Client: The target is the zinc-dependent sulfurtransferase SufU from Bacillus subtilis: MSFNANLDTLYRQVIMDHYKNPRNKGVLNDSIVVDMNNPTCGDRIRLTMKLDGDIVEDAKFEGEGCSISMASASMMTQAIKGKDIETALSMSKIFSDMMQGKEYDDSIDLGDIEALQGVSKFPARIKCATLSWKALEKGVAKEEGGN

The starting design is a 71-residue minibinder: SSEEIERLAELFIKRAKDIMSPGDLEFAREMVELAKNDKEAADFFYDFMSKFVKDDPELRRILDKIMKELQ

Backbone model:
Amino acid sequence: MSFNANLDTLYRQVIMDHYKNPRNKGVLNDSIVVDMNNPTCGDRIRLTMKLDGDIVEDAKFEGEGCSISMASASMMTQAIKGKDIETALSMSKIFSDMMQGKEYDDSIDLGDIEALQGVSKFPARIKCATLSWKALEKGVAKEEGGN
Amino acid sequence: SSEEIERLAELFIKRAKDIMSPGDLEFAREMVELAKNDKEAADFFYDFMSKFVKDDPELRRILDKIMKELQ
Repeated sequence: MSFNANLDTLYRQVIMDHYKNPRNKGVLNDSIVVDMNNPTCGDRIRLTMKLDGDIVEDAKFEGEGCSISMASASMMTQAIKGKDIETALSMSKIFSDMMQGKEYDDSIDLGDIEALQGVSKFPARIKCATLSWKALEKGVAKEEGGN
Repeated sequence: SSEEIERLAELFIKRAKDIMSPGDLEFAREMVELAKNDKEAADFFYDFMSKFVKDDPELRRILDKIMKELQ
């Protein structure tokens, strides 16, 4: 296996698939609703989530913006469905470390999200890739009784 | 690697501005700059920009010219 596998054709194809064929695009009724934007480039996302206890029962997104933010939202919603909130937030922390080029906990299966490692080559795009994860964190904070 | 690459990229962007988001326009510029010295970035640039070509033969022509200049 090549040391450059995370920058090879395989990772490129995964990113392309998610922005051509986004998973979980839509809006859930009677759900936790989070709107986030990146005013620098005009990206905006609406994340809607349903929780069953501490489990993310369902999650969908709508939005406009760059293909990186849309692909990241597709990967994020796919990864967190069925997971407990603690695991979903751990994934958000791991993704942040990945974008910064730090070592991260590989015991949690990130699925297709690992394909975004190459986004670190484009510092201005890191905020695009992170937008959906910030929406997740805000949504969880609203449900836990935070303001 | 040249002013011609940048000229062609801006021509593509101008023609595609109504179908590319502001973030995608910025990303396209960032990618083409990296692609001047990175083959994998050039391959990703081609796949990404092809998304916006669809049925416009002039966009296809411009993209093909950019890729030739990157080689």

Consultant: The structures and binding effects here are model predictions, so experiments might show something different.

Client: With Asp24Asn and Phe48Leu, would the binder hold the target more firmly?

Consultant: No, far less firmly by prediction. In the starting binder, Asp24 hydrogen-bonds to the backbone and side chain of target Ser67, while Phe48 rests against target Tyr19 and Ser67. The mutant has no reliable pose. Losing the charge or the ring could be responsible, and the starting design remains the template for the next round.

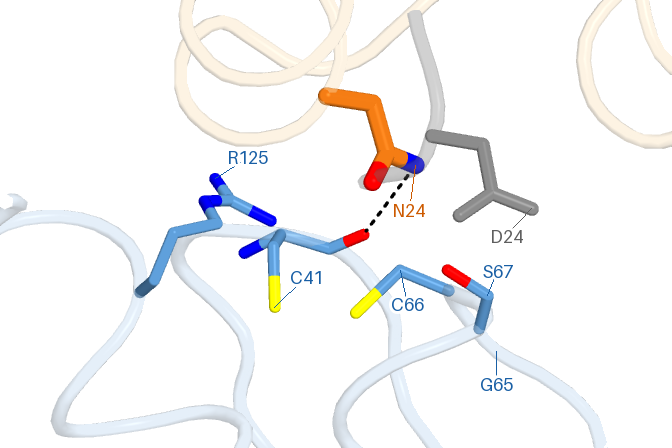
Binder Asp24Asn, with the old side chain gray, the new one orange, and target residues including Cys66, Ser67 and Arg125 blue. Only one of the repeated predictions is pictured each time, with dashes for its possible hydrogen bonds; a bond that most other predictions lack is treated as absent in the text.

Client: What's the binding outcome of Met31Trp with Phe44Leu?

Consultant: No meaningful shift is predicted, so the template stays. Binder Trp31 keeps methionine's contact with target Phe122 and adds Leu10. Binder position 44 leaves target Arg12, Ile15 and Met16 for Leu7 and Tyr11. The binder moves, and new contacts near the target's N-terminus may offset lost salt bridges to its Lys121 and Arg12.

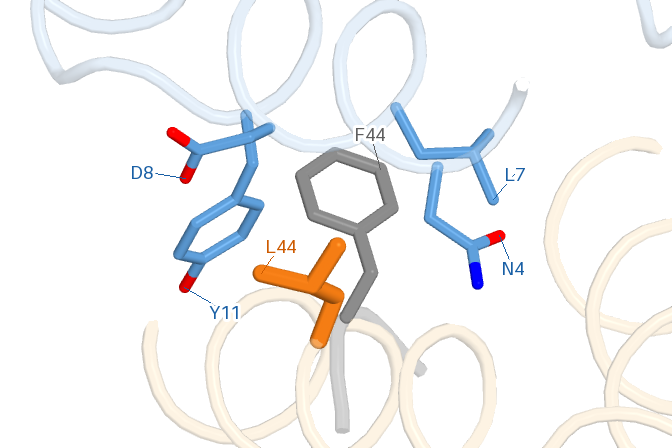
Binder Phe44Leu near target Leu7 and Tyr11, with the old binder laid onto the new pose.

Client: Does the Asp24Arg, Glu30Tyr, Asp38Gln variant gain or lose affinity?

Consultant: It loses a great deal of predicted affinity and is dropped. The three binder acids engage target Ser67, Arg125 and Lys121, respectively, and the mutant cannot be placed with confidence. Removing negative charge opposite basic residues is a plausible cause, though no mutation is isolated.

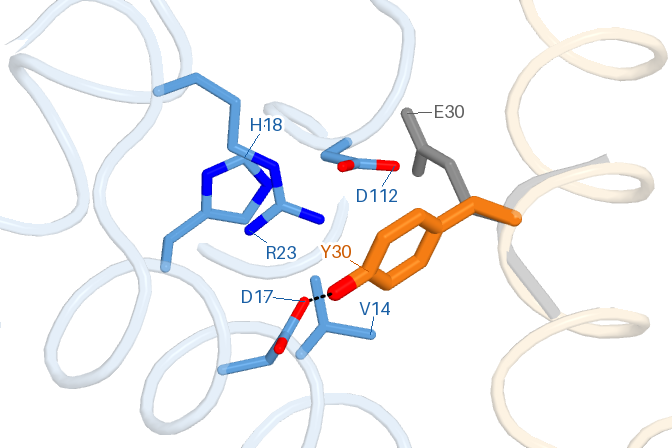
Binder Glu30Tyr near target Asp17, His18 and Arg23, with the old binder laid onto the new pose.

Client: True or false: Leu34Tyr with Asp43Tyr costs the binder some binding.

Consultant: True, predicted binding falls, and neither is kept. Binder Tyr34 retains leucine's contacts with target Lys121 and Phe122 and adds Pro123. But binder Tyr43 only grazes target Arg12, where aspartate forms a salt bridge. Several contacts with target Arg125 also disappear, so the added packing may not repay the losses at the arginines.

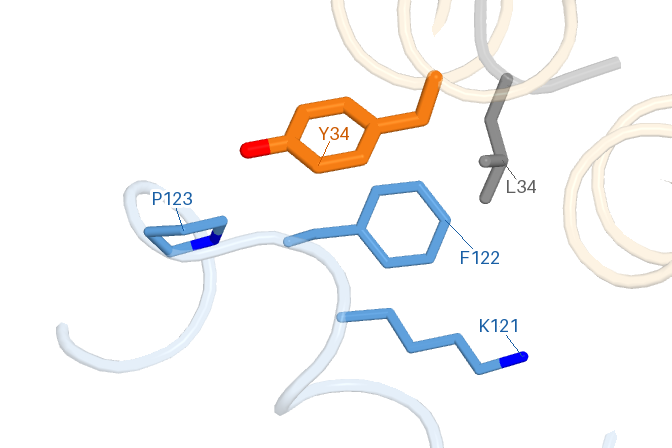
Binder Leu34Tyr beside target Lys121, Phe122 and Pro123.

Client: Is Asp43Asn with Lys51Leu enhancing, neutral or detrimental?

Consultant: Neutral in the model, leaving the template unchanged. On the binder's third helix, Asn43 replaces the salt bridge to target Arg12 with a backbone hydrogen bond. Binder Leu51 gives up lysine's hydrogen bond to target Ser67 but touches Met16 and Lys20 as well as Tyr19. Nonpolar packing may balance the polar losses.

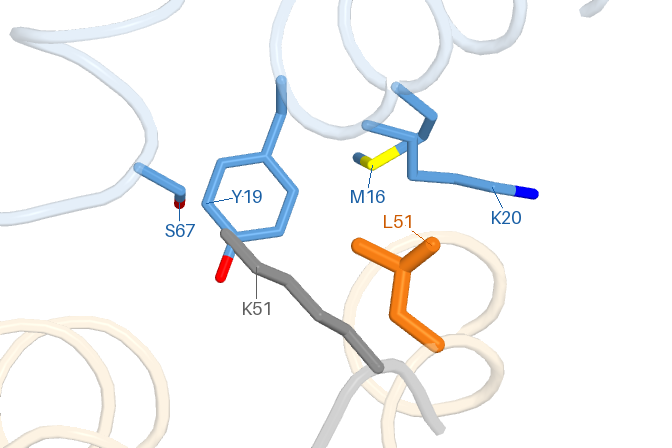
Binder Lys51Leu with target Met16, Tyr19, Lys20 and Ser67.

Client: Would Met31Trp with Asp43Glu give a firmer hold?

Consultant: No, the predicted hold is much weaker, and the pair is discarded. Binder Met31 lies against target Phe122 and binder Asp43 pairs with target Arg12, but their replacements have no dependable pose. Tryptophan is tolerated alongside Phe44Leu, and glutamate keeps the charge, so the contacts don't explain this result.

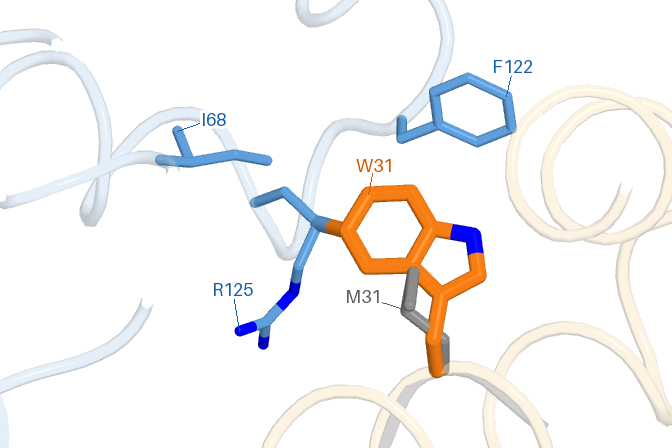
Binder Met31Trp with target Ile68, Phe122 and Arg125, the old binder laid onto the new pose.

Client: What happens to binding with Phe44Asp and Phe48Leu?

Consultant: A reduction is predicted, so the template stands. Binder position 44 trades packing against target Arg12, Ile15 and Met16 for a place beside target Asp8, where like charges probably repel. Binder position 48 moves from target Tyr19 and Ser67 to Tyr11, Arg12 and Met16. The shifted pose also loses the salt bridge to target Lys121.

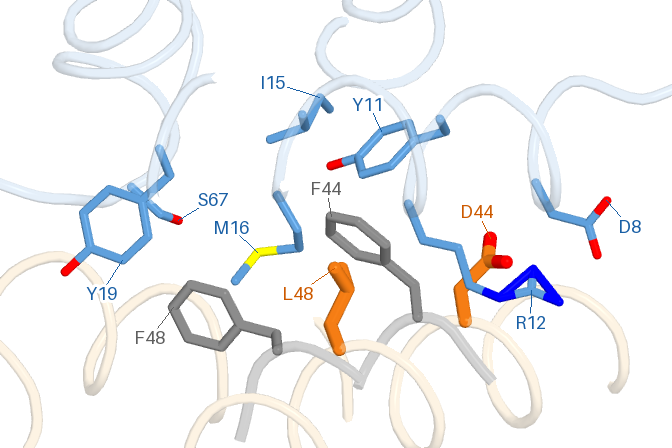
Binder Phe48Leu and Phe44Asp among target residues including Asp8, Arg12, Met16 and Tyr19.

Client: Does Phe27Met with Glu40Val gain or lose affinity against the template?

Consultant: It loses heavily in the prediction and isn't kept. Binder Phe27, on the second helix, nestles against target Ile68, Phe122 and Arg125, whereas binder Glu40 only brushes target Asp8. That makes the missing ring the likelier cause, but there is no trustworthy mutant pose to confirm it.

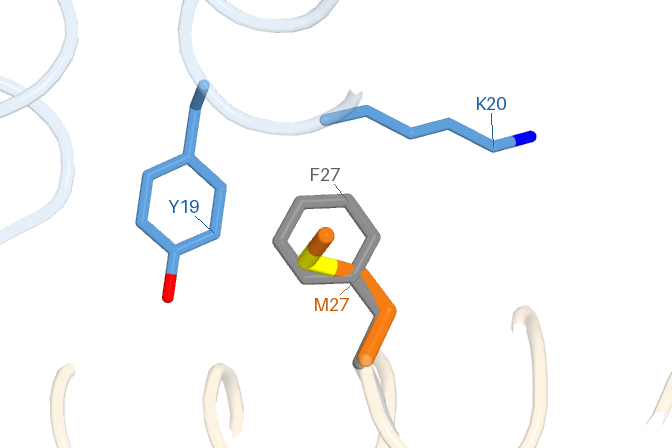
Binder Phe27Met near target Tyr19 and Lys20, with the old binder laid onto the new pose.

Client: True or false: Phe27Met with Lys51Trp costs some binding.

Consultant: True, modelled binding drops, and the template stays. Binder Phe27 is again replaced, now along with the lysine that contacts target Tyr19 and Ser67, and again the pose is uncertain. Both rounds suggest that flexible methionine cannot stand in for a flat ring here, although neither tests it alone.

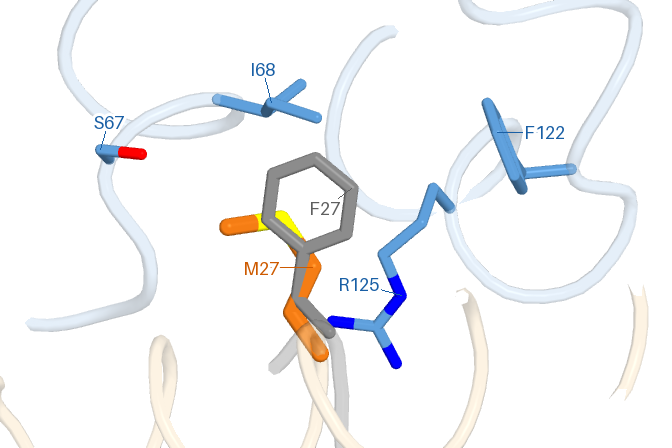
Binder Phe27Met with target Ser67, Ile68, Phe122 and Arg125.

Client: How would you classify Ser21His with Phe48Tyr?

Consultant: Strongly enhancing by prediction, and this becomes the template. In a binder loop, His21 keeps serine's hydrogen bond to the target Cys66 backbone, loses the one to Gly65, and lies against both residues. Binder Tyr48 leaves target Tyr19 for Ile15 and Met16 and now hydrogen-bonds to Ser67. Tyrosine plausibly suits this spot by offering a ring to the nonpolar residues and a hydroxyl to the serine, but the credit belongs to the pair.

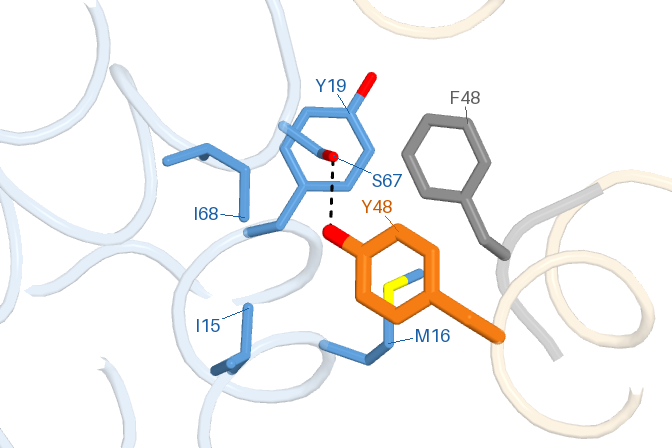
Binder Phe48Tyr with target Ile15, Met16, Tyr19, Ser67 and Ile68.

Client: Would adding Glu26Asp, Phe44Tyr and Lys51Leu make the binder hold more firmly?

Consultant: Yes, more firmly in the model, and all three carry forward. Binder position 26 hardly reaches target Arg125 either way. Binder Tyr44 keeps target Arg12 and exchanges Leu7 for Gly118 and Phe122, spanning two parts of the site. Binder Leu51 loses a backbone hydrogen bond to target Lys20 but adds Arg12 and Gln13 to its Met16 contact. Broader packing may help, as may new links from binder His21 to target Glu64 and binder Glu40 to target Lys121.

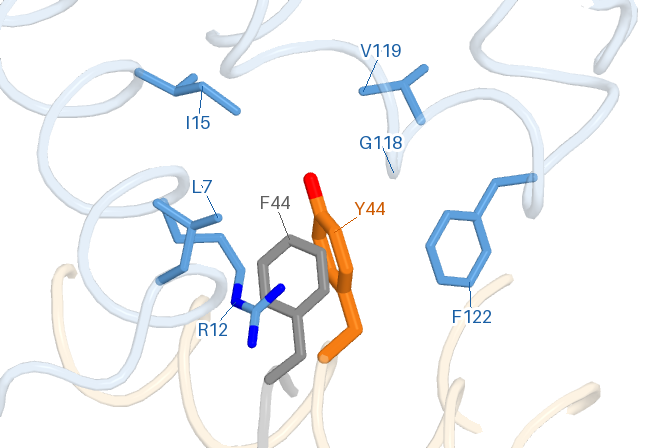
Binder Phe44Tyr with target residues including Leu7, Arg12, Gly118 and Phe122.

Client: What's the outcome of His21Thr with Leu51Tyr?

Consultant: A large reduction in predicted binding, so neither stays. Binder Thr21 lacks histidine's hydrogen bond to target Glu64 and scarcely meets Gly65. Binder Tyr51 keeps target Met16 but trades Arg12 and Gln13 for Lys20. Threonine may be too short, or tyrosine too bulky for leucine's place, and this round cannot separate the two.

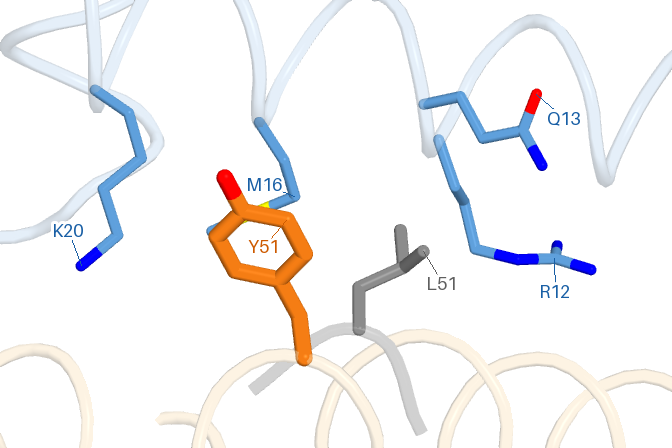
Binder Leu51Tyr with target Arg12, Gln13, Met16 and Lys20.

Client: Does the Ser2Asp, Met67Tyr variant gain or lose affinity?

Consultant: It gains predicted affinity and becomes the template. These positions, in the binder's first and fourth helices, have no lasting contact with the target before or after. Elsewhere, binder Glu30 now touches target Ala124 and binder Tyr48 reaches target Ile68. The effect may be indirect, and the contacts don't reveal how it arises.

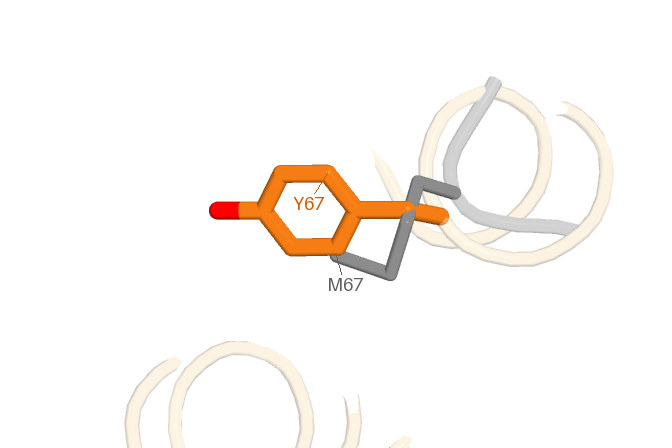
Binder Met67Tyr, with no target residue close enough to be drawn.

Client: True or false: Asp47Ser with Lys68Glu costs some binding.

Consultant: False, predicted binding is about the same, and the template is unchanged. Binder Asp47 hydrogen-bonds to target Thr9 and forms a salt bridge with Arg12. Serine loses both links but touches and hydrogen-bonds to that arginine, which may suffice. Binder position 68 makes no stable target contact in either form.

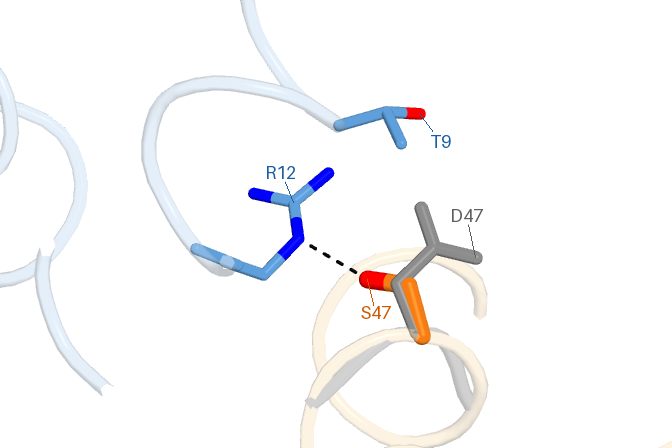
Binder Asp47Ser with target Thr9 and Arg12.

Client: Which design comes out best overall?

Consultant: The one carrying Ser2Asp, Ser21His, Glu26Asp, Phe44Tyr, Phe48Tyr, Lys51Leu and Met67Tyr. It is predicted to bind far better than the start, with a confidently modelled interface: SDEEIERLAELFIKRAKDIMHPGDLDFAREMVELAKNDKEAADYFYDYMSLFVKDDPELRRILDKIYKELQ

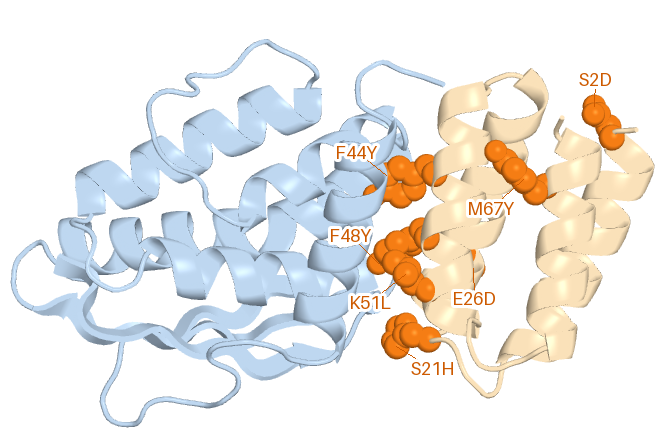
The whole final complex, with the target pale blue, the binder pale orange, and side chains that differ from the start as orange spheres.

Client: So what does this target want from a binder?

Consultant: The predictions favor a nonpolar core with polar edges. On the binder's second helix, that means aromatic Phe27 with Met31 and Leu34 around target Phe122. On its third, they favor Tyr44 spanning target Arg12 and Phe122, Tyr48 linking target Ile15 and Met16 to Ser67, and Leu51 and Phe52 covering target Met16.

At the edges, they favor binder His21 by target Glu64 and binder Asp24 at target Ser67. Acids at binder positions 30, 38 and 40 complement target Arg125 and Lys121, while binder positions 43 and 47 tolerate small neutral polar side chains in the combinations tried.

The predictions argue against removing the binder's ring at 27, stripping its acids facing target Ser67, Lys121 and Arg125, placing an acid at binder position 44, or swapping its His21 and Leu51 for threonine and tyrosine. Since every round combines mutations, each single-position preference remains an inference.